# Nanobody swaps against a DUF4440 domain-containing protein

A loop tyrosine, just past two prolines and a glycine, is the landmark of this site on the DUF4440 domain-containing protein of a Cyclobacteriaceae bacterium. The binder is a 120-residue nanobody. All structures and binding outcomes here are computed, and none is measured.

Target sequence: MKRITYLMMLAAFAFSCVPEDKFDKATIEQEVRLMLNAYDDSVRTKGLEGEFDFLDNSDEFYWVPPGYKYAINFDSVASILRQTAPQLSYITNEWDTLRVQALSKNYASFSGVVKSVVVTSSNDTIRTKLSETGLAVKRKTGWKLLSGQTNVVR

Starting binder: QVQLVESGGGLVQPGGSLRLSCAASGFKLKFGINSWVRQAPGEGFEWVSSIDPFGDTDDGDSAKGRFTTSRDDAKNTLYLQMSNLQPEDTGVYYCATQHGVVLGVDLYSWGQGTQVTVSS

Predicted structure:
């Protein structure tokens, strides 16, 4: 009786310690790096309109733009992008540093420094370094940016 | 085509008041951080005040207690109410806006400026 009870308790303990959901961290991190590079390529070729394929259009989305005190939702970000896009003739963003960490099969965090070069429609060239930190989510349509913050690096 | 046009400057006596306006077209001020900046003769630029998309204001030392920044979203116009003006407030007043930036762009647009002269 006591030995059988002990074995059942050990089996229950081992059962409650079933390993977490397995996912290949390296594969997820590679997928997110590919998405972040595709995001940069889309912006370079399409301008700011190229961002829309990579932003999660949902009620869960939020972002803190440079200088903002509070996060804004998808509709506000979309309005800013549409308003700003015609003012740029050229934009490149390139990751100077980039760290990606898989959190699960559907979520990853990223953080890095972006080197941004913008040519305005009036032919002014602006070079900026930005610090970007955020979350990516995997949807049916691929990896998307879910939330985060952008700051200007001095 | 983005434009910022300042108006309301002029000559005023010490202790007087002025209200500056900055009318924006080609974009909406409420989607950016909007600022007043001034330049006195022979001096560099001095930040006066700012208002953010949420209506929160931040004032420079020269503006505290005397100047009030506001924005009318329906008219797409930024205002600076200046009171108790002194000769040291003489200069060209510019409005500037940081366009809201997501994911890698930070832009400013500037107006042409409006002259404020405080003298007896």
């Amino acid at each position: 009786m006591k030995r059988i009870t002990y074995l059942m308790m050990l089996a229950a303990f081992a059962f409650s310690c079933v390993p977490e959901d397995k996912f290949d961290k390296a594969t997820i991190e590679q997928e997110v790096r590919l998405m972040l590079n595709a995001y940069d390529d889309s912006v370079r070729t399409k301008g700011l309109e190229g961002e829309f394929d990579f932003l999660d259009n949902s009620d869960e989305f939020y972002w803190v733009p440079p200088g903002y005190k509070y996060a804004i939702n998808f509709d506000s970000v979309a309005s800013i992008l549409r308003q700003t896009a015609p003012q740029l003739s050229y934009i490149t963003n390139e990751w100077d540093t980039l760290r990606v960490q898989a959190l699960s099969k559907n979520y990853a965090s990223f953080s890095g420094v972006v080197k941004s070069v913008v040519v305005t429609s009036s032919n002014d060239t602006i070079r900026t370094k930005l610090s970007e930190t955020g979350l990516a989510v995997k949807r049916k349509t691929g990896w998307k940016l879910l939330s985060g913050q952008t700051n200007v690096v001095r | 085509q983005v434009q910022l046009v300042e108006s309301g400057g002029g000559l005023v006596q010490p202790g007087g008041s002025l209200r500056l306006s900055c009318a924006a077209s080609g974009f909406k001020l409420k989607f950016g951080i909007n600022s007043w900046v001034r330049q006195a003769p022979g001096e560099g630029f001095e930040w006066v005040s700012s208002i953010d998309p949420f209506g929160d204001t931040d004032d420079g030392d020269s503006a505290k207690g005397r100047f009030t920044t506001s924005r009318d979203d329906a008219k797409n116009t930024l205002y600076l109410q200046m009171s108790n003006l002194q000769p040291e407030d003489t200069g060209v007043y510019y409005c500037a806006t940081q366009h809201g930036v997501v994911l890698g762009v930070d832009l400013y647009s500037w107006g042409q400026g409006t002259q404020v002269t405080v003298s007896s």

Numbering runs sequentially along each chain, without an antibody scheme. Initially, the binder's CDR1 and CDR2 meet that tyrosine, target Tyr68, while CDR3 reaches target Tyr39 and Trp63. Each mutant is built on and compared with the current lead, the best design so far.

## p.Lys28Glu and p.Asp106Trp

In CDR1, Lys28 hydrogen-bonds through its backbone to target Gln83; in CDR3, Asp106 rests against target Val152. The binder with both swaps is predicted to outbind the starting design and becomes the current lead. Glu28 adds side-chain hydrogen bonding and packing with Gln83, while Trp106 spreads across target Pro66, Thr128 and Val152. Either change could explain the gain.

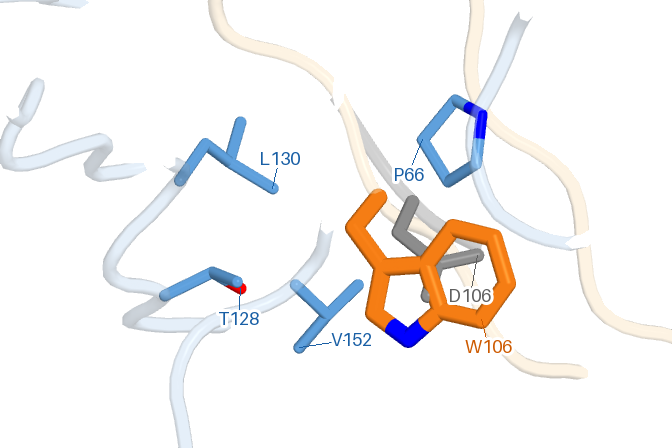
The p.Asp106Trp swap beside target Pro66, Thr128, Leu130 and Val152, with the old side chain gray, the new one orange and target residues blue. Here and below, any dashes link polar atoms that lie close in one sampled model; only those that persist from model to model count as bonds in the text.

## p.Phe31His, p.Val102Phe and p.Gly104Thr

CDR1's Phe31 lies against target Ser79, Ile80 and Gln83. In CDR3, Val102 contacts target Tyr39, Leu55, Trp63 and Val77, and the Gly104 backbone bonds to target Ser116 and Glu132. Carrying these swaps, the binder is expected to attach far less firmly. His31 retains only Ile80 from that packing, and Thr104 loses Glu132. Phe102 reaches target Phe61 and Leu81, but its bulk may displace the loop, since binder Val101 loses its packing.

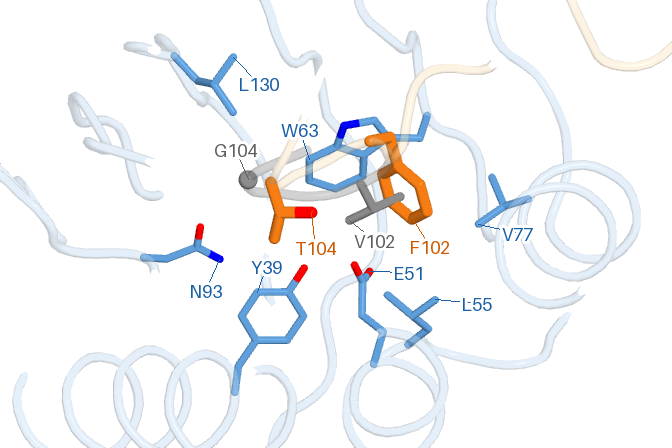
The p.Val102Phe and p.Gly104Thr swaps among target Tyr39, Leu55, Trp63, Val77 and Asn93.

## p.Val101Thr

CDR3's Val101 sits against target Ile80 and Leu81. The swap probably makes no real difference to predicted binding and is not kept. Thr101, similar in shape, retains Leu81 and hydrogen-bonds to target Glu51, perhaps offsetting the lost Ile80 contact.

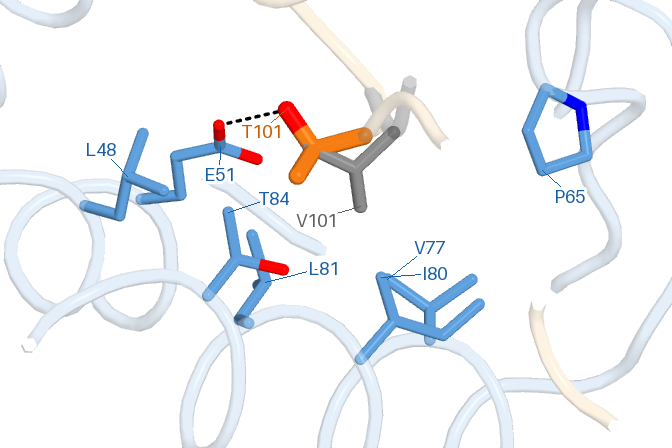
The p.Val101Thr swap near target Glu51, Ile80 and Leu81.

## p.Val102Pro

Val102 touches target Leu55, Trp63 and Val77, with a backbone bond to target Tyr39. After the swap, modelled affinity is about level with the current lead, which stays. Pro102 keeps Trp63 and Val77, suggesting that a compact nonpolar ring can substitute for valine.

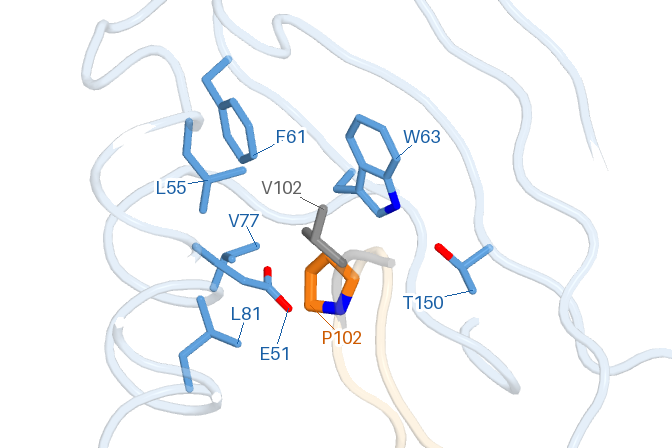
The p.Val102Pro swap beside target Leu55, Trp63 and Val77.

## p.Gly26Arg, p.Pro53Val and p.Val105Thr

CDR1's Gly26 grazes target Gln83 and Gln87, CDR2's Pro53 leans on target Tyr68, and CDR3's Val105 meets target Leu48. This mutant is predicted to underperform the current lead. Arg26 gains no firm contact, Val53 keeps Tyr68, and Thr105 shifts to target Val118. A hydroxyl in nonpolar surroundings or the loss of proline's rigidity may be responsible.

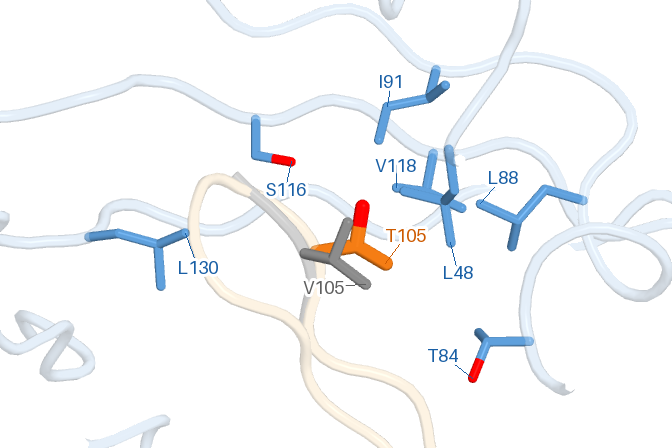
The p.Val105Thr swap among target Leu48, Leu88, Ile91 and Val118.

## p.Pro53Leu and p.Val102Asp

Pro53 contacts target Tyr68, and Val102 occupies the patch formed by target Leu55, Trp63 and Val77. With both swaps, the binder is expected to attach less firmly. Leu53 adds target Ile72, but Asp102 leaves the patch, bonding to target Asn93 and approaching target Glu51. Lost packing and repulsion between the acids plausibly contribute.

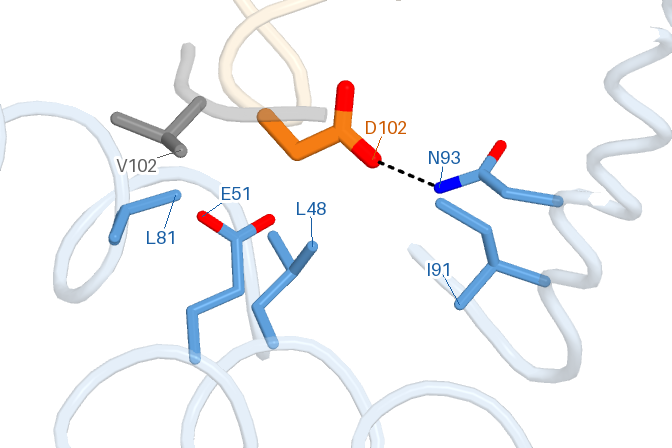
The p.Val102Asp swap near target Glu51 and Asn93, with the old binder laid onto the new pose.

## p.Pro53Gly and p.Leu107Pro

Pro53 rests on target Tyr68, while CDR3's Leu107 lies against target Gln87 and Leu88. The pair probably causes a large drop in predicted binding. Gly53 scarcely reaches Tyr68, and Pro107 trades Gln87 for target Thr120. Glycine may loosen CDR2, while proline may distort CDR3.

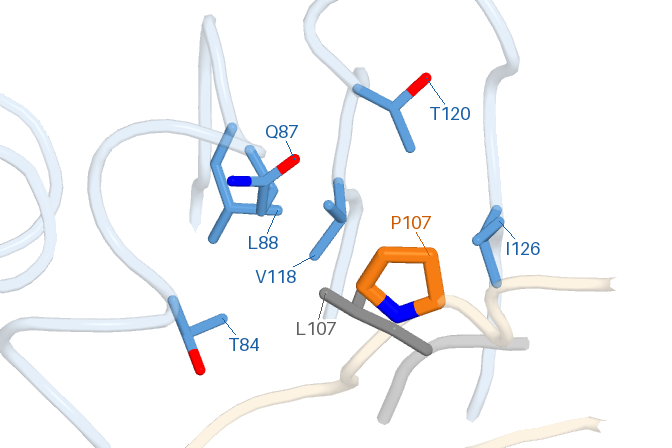
The p.Leu107Pro swap beside target Gln87, Leu88 and Thr120.

## p.Val102Arg and p.Leu103Thr

Val102 sits by target Leu55, Trp63 and Val77; its CDR3 neighbor Leu103 touches target Tyr39, Trp95, Glu132 and Leu145. After these swaps, the binder shows a predicted loss in affinity. Arg102 takes over much of leucine's space and forms a salt bridge with Glu132, while Thr103 hydrogen-bonds to target Glu51. These bonds may not repay the cost of burying a charge and losing nonpolar packing.

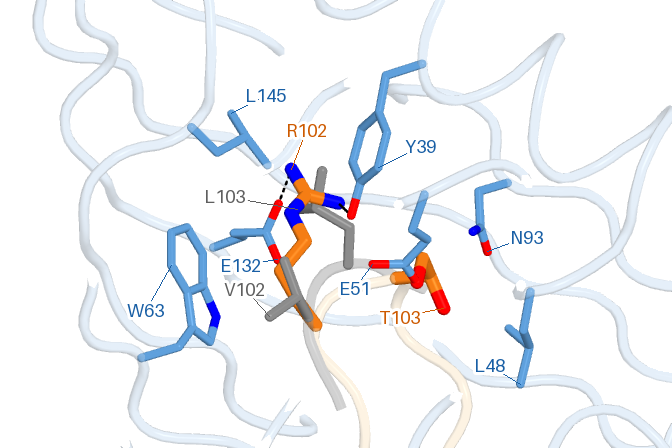
The p.Val102Arg and p.Leu103Thr swaps among target Tyr39, Glu51, Trp63 and Glu132.

## p.Pro53Val and p.Gly100Leu

Pro53 meets target Tyr68, and CDR3's Gly100 brushes target Pro65, Pro66 and Ile80. The double mutant is predicted to fall far short of the current lead. Val53 keeps Tyr68, and Leu100 presses against both prolines and Tyr68. Binder His99 and Val101 lose contacts with target Thr84 and Ile80, respectively, so the added side chain may push CDR3 off that helix.

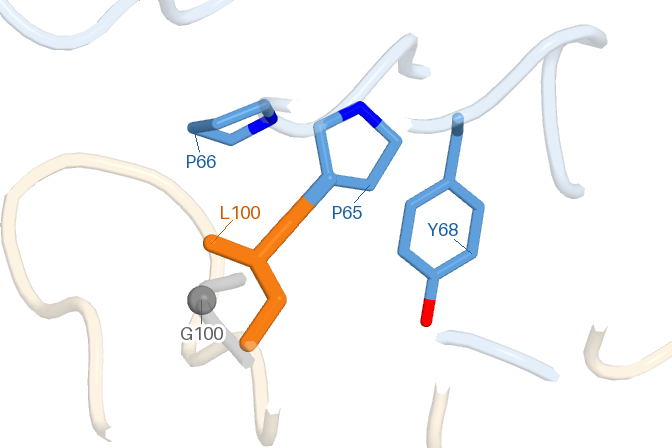
The p.Gly100Leu swap against target Pro65, Pro66 and Tyr68.

## p.Phe31Leu

Phe31 covers target Ser79, Ile80 and Gln83, and its backbone bonds to target Tyr68. Carrying leucine here, the binder is expected to attach more firmly and becomes the current lead. Leu31 keeps all but Gln83. A smaller side chain that stays nonpolar may fit the helix better, although the contacts alone do not explain the gain.

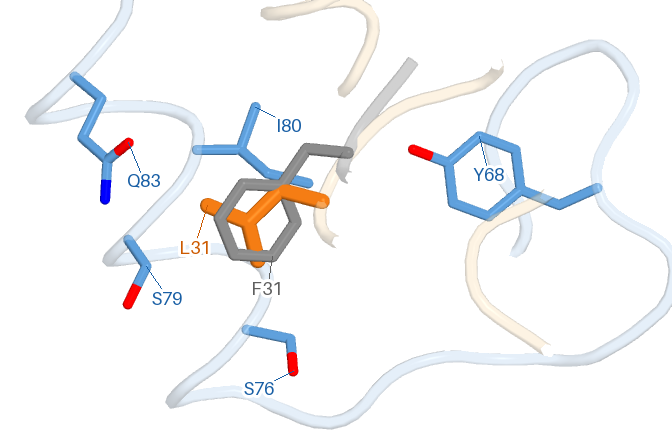
The p.Phe31Leu swap beside target Tyr68, Ser79, Ile80 and Gln83.

## p.Gln98Met and p.Gly100Ser

In CDR3, Gln98 hydrogen-bonds to the backbone of target Pro66, while Gly100 only skims target Ile80. These swaps probably impair predicted binding. Met98 meets target Tyr68 but loses the hydrogen bond, and Ser100 contacts Pro66. As with leucine, a side chain at position 100 may crowd the loop.

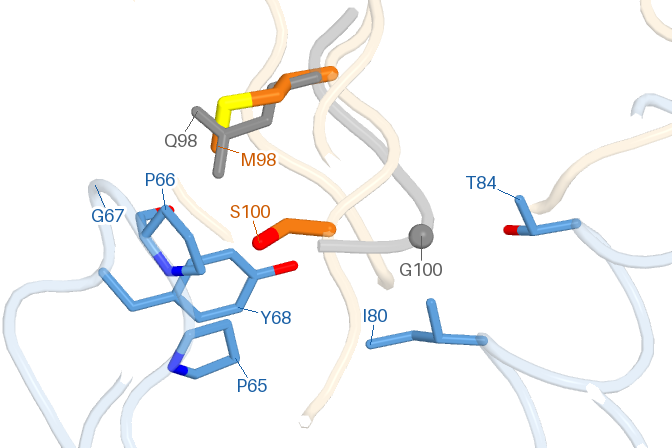
The p.Gly100Ser and p.Gln98Met swaps near target Pro66, Gly67 and Tyr68.

## p.Gly104Ile and p.Trp106Pro

The Gly104 backbone bonds to target Ser116 and Glu132, and Trp106 spans target Pro66, Thr128 and Val152. After both swaps, computed affinity roughly matches the current lead, which is retained. Ile104 exchanges those bonds for packing with target Leu48, and Pro106 keeps Pro66 and Val152. New backbone bonds from binder residues 102 and 103 may compensate for the losses.

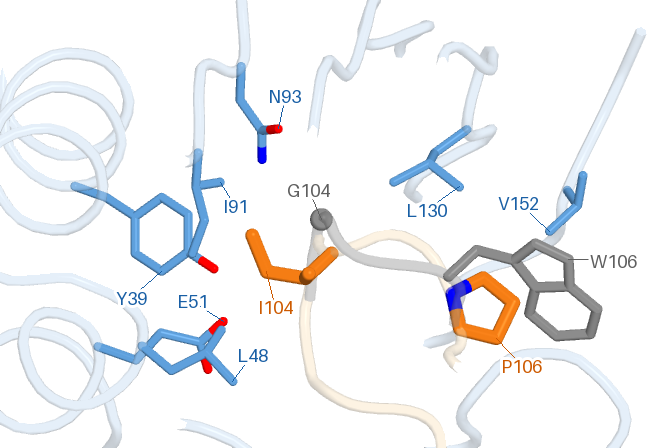
The p.Gly104Ile and p.Trp106Pro swaps with target Leu48, Leu130 and Val152.

## p.Gly32Thr

CDR1's Gly32 makes only glancing contact with target Tyr68. The binder with threonine here is predicted to underperform the current lead. Thr32 gains little, while binder Glu28 loses its side-chain contacts with target Gln83 and binder Leu31 leaves target Ile80. Glycine may allow a loop shape that positions these neighbors.

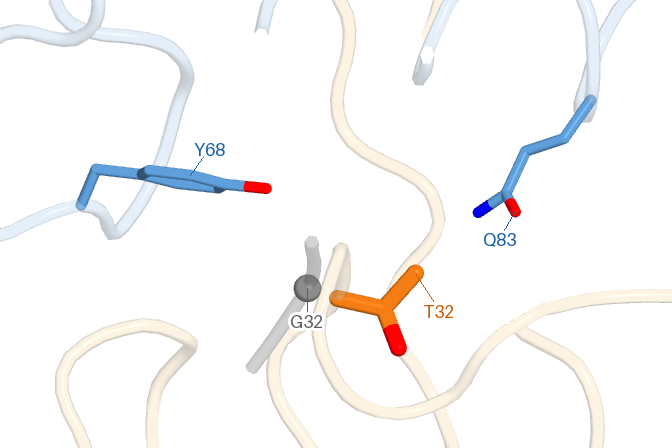
The p.Gly32Thr swap near target Tyr68 and Gln83.

## p.Val102Pro and p.Trp106Asp

Val102 contacts target Trp63 and Val77, and Trp106 contacts target Pro66, Thr128 and Val152. Carrying both swaps, the binder is expected to attach more firmly and takes over as the current lead. Pro102 keeps its packing and adds backbone bonds to Trp63 and target Thr150; the restored Asp106 touches only Val152. Proline alone was neutral on an earlier lead, so the gain may depend on the combination, on Asp106 or on the newer background.

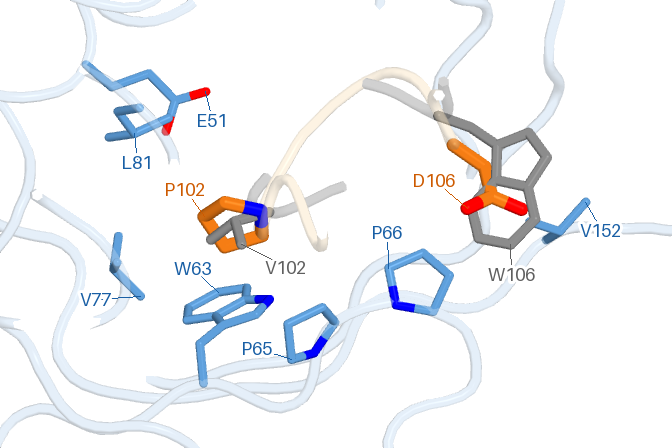
The p.Val102Pro and p.Trp106Asp swaps with target Trp63, Pro66, Val77 and Val152.

## p.His99Arg, p.Val101Thr and p.Leu103Met

In CDR3, His99 hydrogen-bonds to target Thr84, Val101 touches target Leu48 and Thr84, and Leu103 meets target Tyr39, Trp63 and Glu132. Together the swaps probably improve predicted binding, and they are carried forward. Arg99 lies along target Ile80 and bonds to target Gln87, while Thr101 bonds to target Glu51. Met103 settles by target Tyr39, Asp40 and Val43, with backbone bonds to Glu51 and target Asn93. This polar network may anchor the loop, though no swap is isolated.

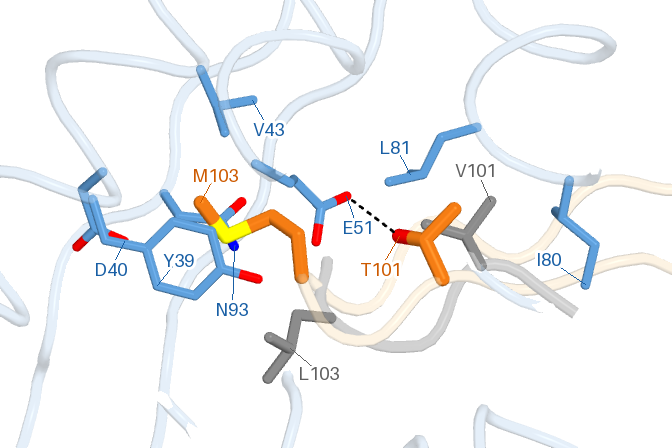
The p.Leu103Met and p.Val101Thr swaps among target Tyr39, Val43, Glu51 and Asn93.

## p.Gly55Asp, p.Gln98Arg and p.Met103Ser

CDR2's Gly55 has no stable target contact, and Gln98 now only grazes target Pro66, Gly67 and Tyr68. Met103 lies among target Tyr39, Asp40, Val43, Glu51 and Asn93. After these swaps, the binder shows a predicted gain in affinity and becomes the current lead. Asp55 and Arg98 add no firm contacts, whereas Ser103 adds a side-chain bond to Glu51 and a backbone bond to Tyr39. A small hydroxyl side chain may suit this spot beside Pro102, though threonine accompanied a loss beside Arg102. The other swaps could also act indirectly.

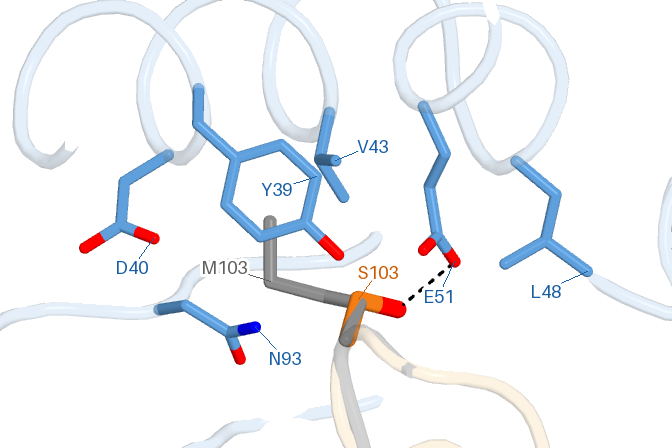
The p.Met103Ser swap among target Tyr39, Val43, Glu51 and Asn93.

## The resulting design

This last mutant is the best overall, with a confidently modelled interface and far better predicted binding than the start. It carries p.Lys28Glu, p.Phe31Leu, p.Gly55Asp, p.Gln98Arg, p.His99Arg, p.Val101Thr, p.Val102Pro and p.Leu103Ser.

Final binder: QVQLVESGGGLVQPGGSLRLSCAASGFELKLGINSWVRQAPGEGFEWVSSIDPFDDTDDGDSAKGRFTTSRDDAKNTLYLQMSNLQPEDTGVYYCATRRGTPSGVDLYSWGQGTQVTVSS

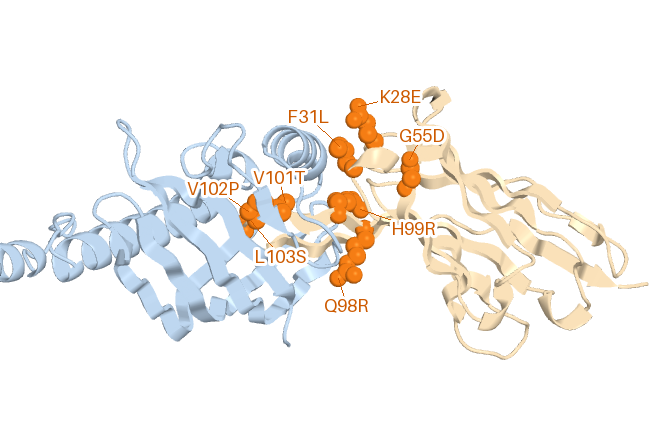
The whole final complex, with the target pale blue, the binder pale orange and side chains that differ from the start as orange spheres.

## What the target wants

The predictions favor a CDR3 that combines compact nonpolar packing with hydrogen bonds. Binder position 102 suits proline or valine against target Trp63 and Val77. Small hydroxyl side chains at binder positions 101 and 103 meet target Glu51, while Val105 covers target Leu48 and Leu88, and Arg99 reaches target Gln87. Position 106 does not need a large ring.

In CDR1, the models prefer leucine at 31 against target Ile80, with Glu28 beside target Gln83. In CDR2, Pro53 and Phe54 cover target Tyr68, Tyr70 and Ile72, and acidic residues at 56 and 58 pair with target Lys69.

The predictions argue against threonine in place of binder Gly32. Less certainly, because these swaps come only in combinations, they disfavor replacing binder Pro53 or Gly100, placing proline at 107, and putting a bulky or charged side chain at 102.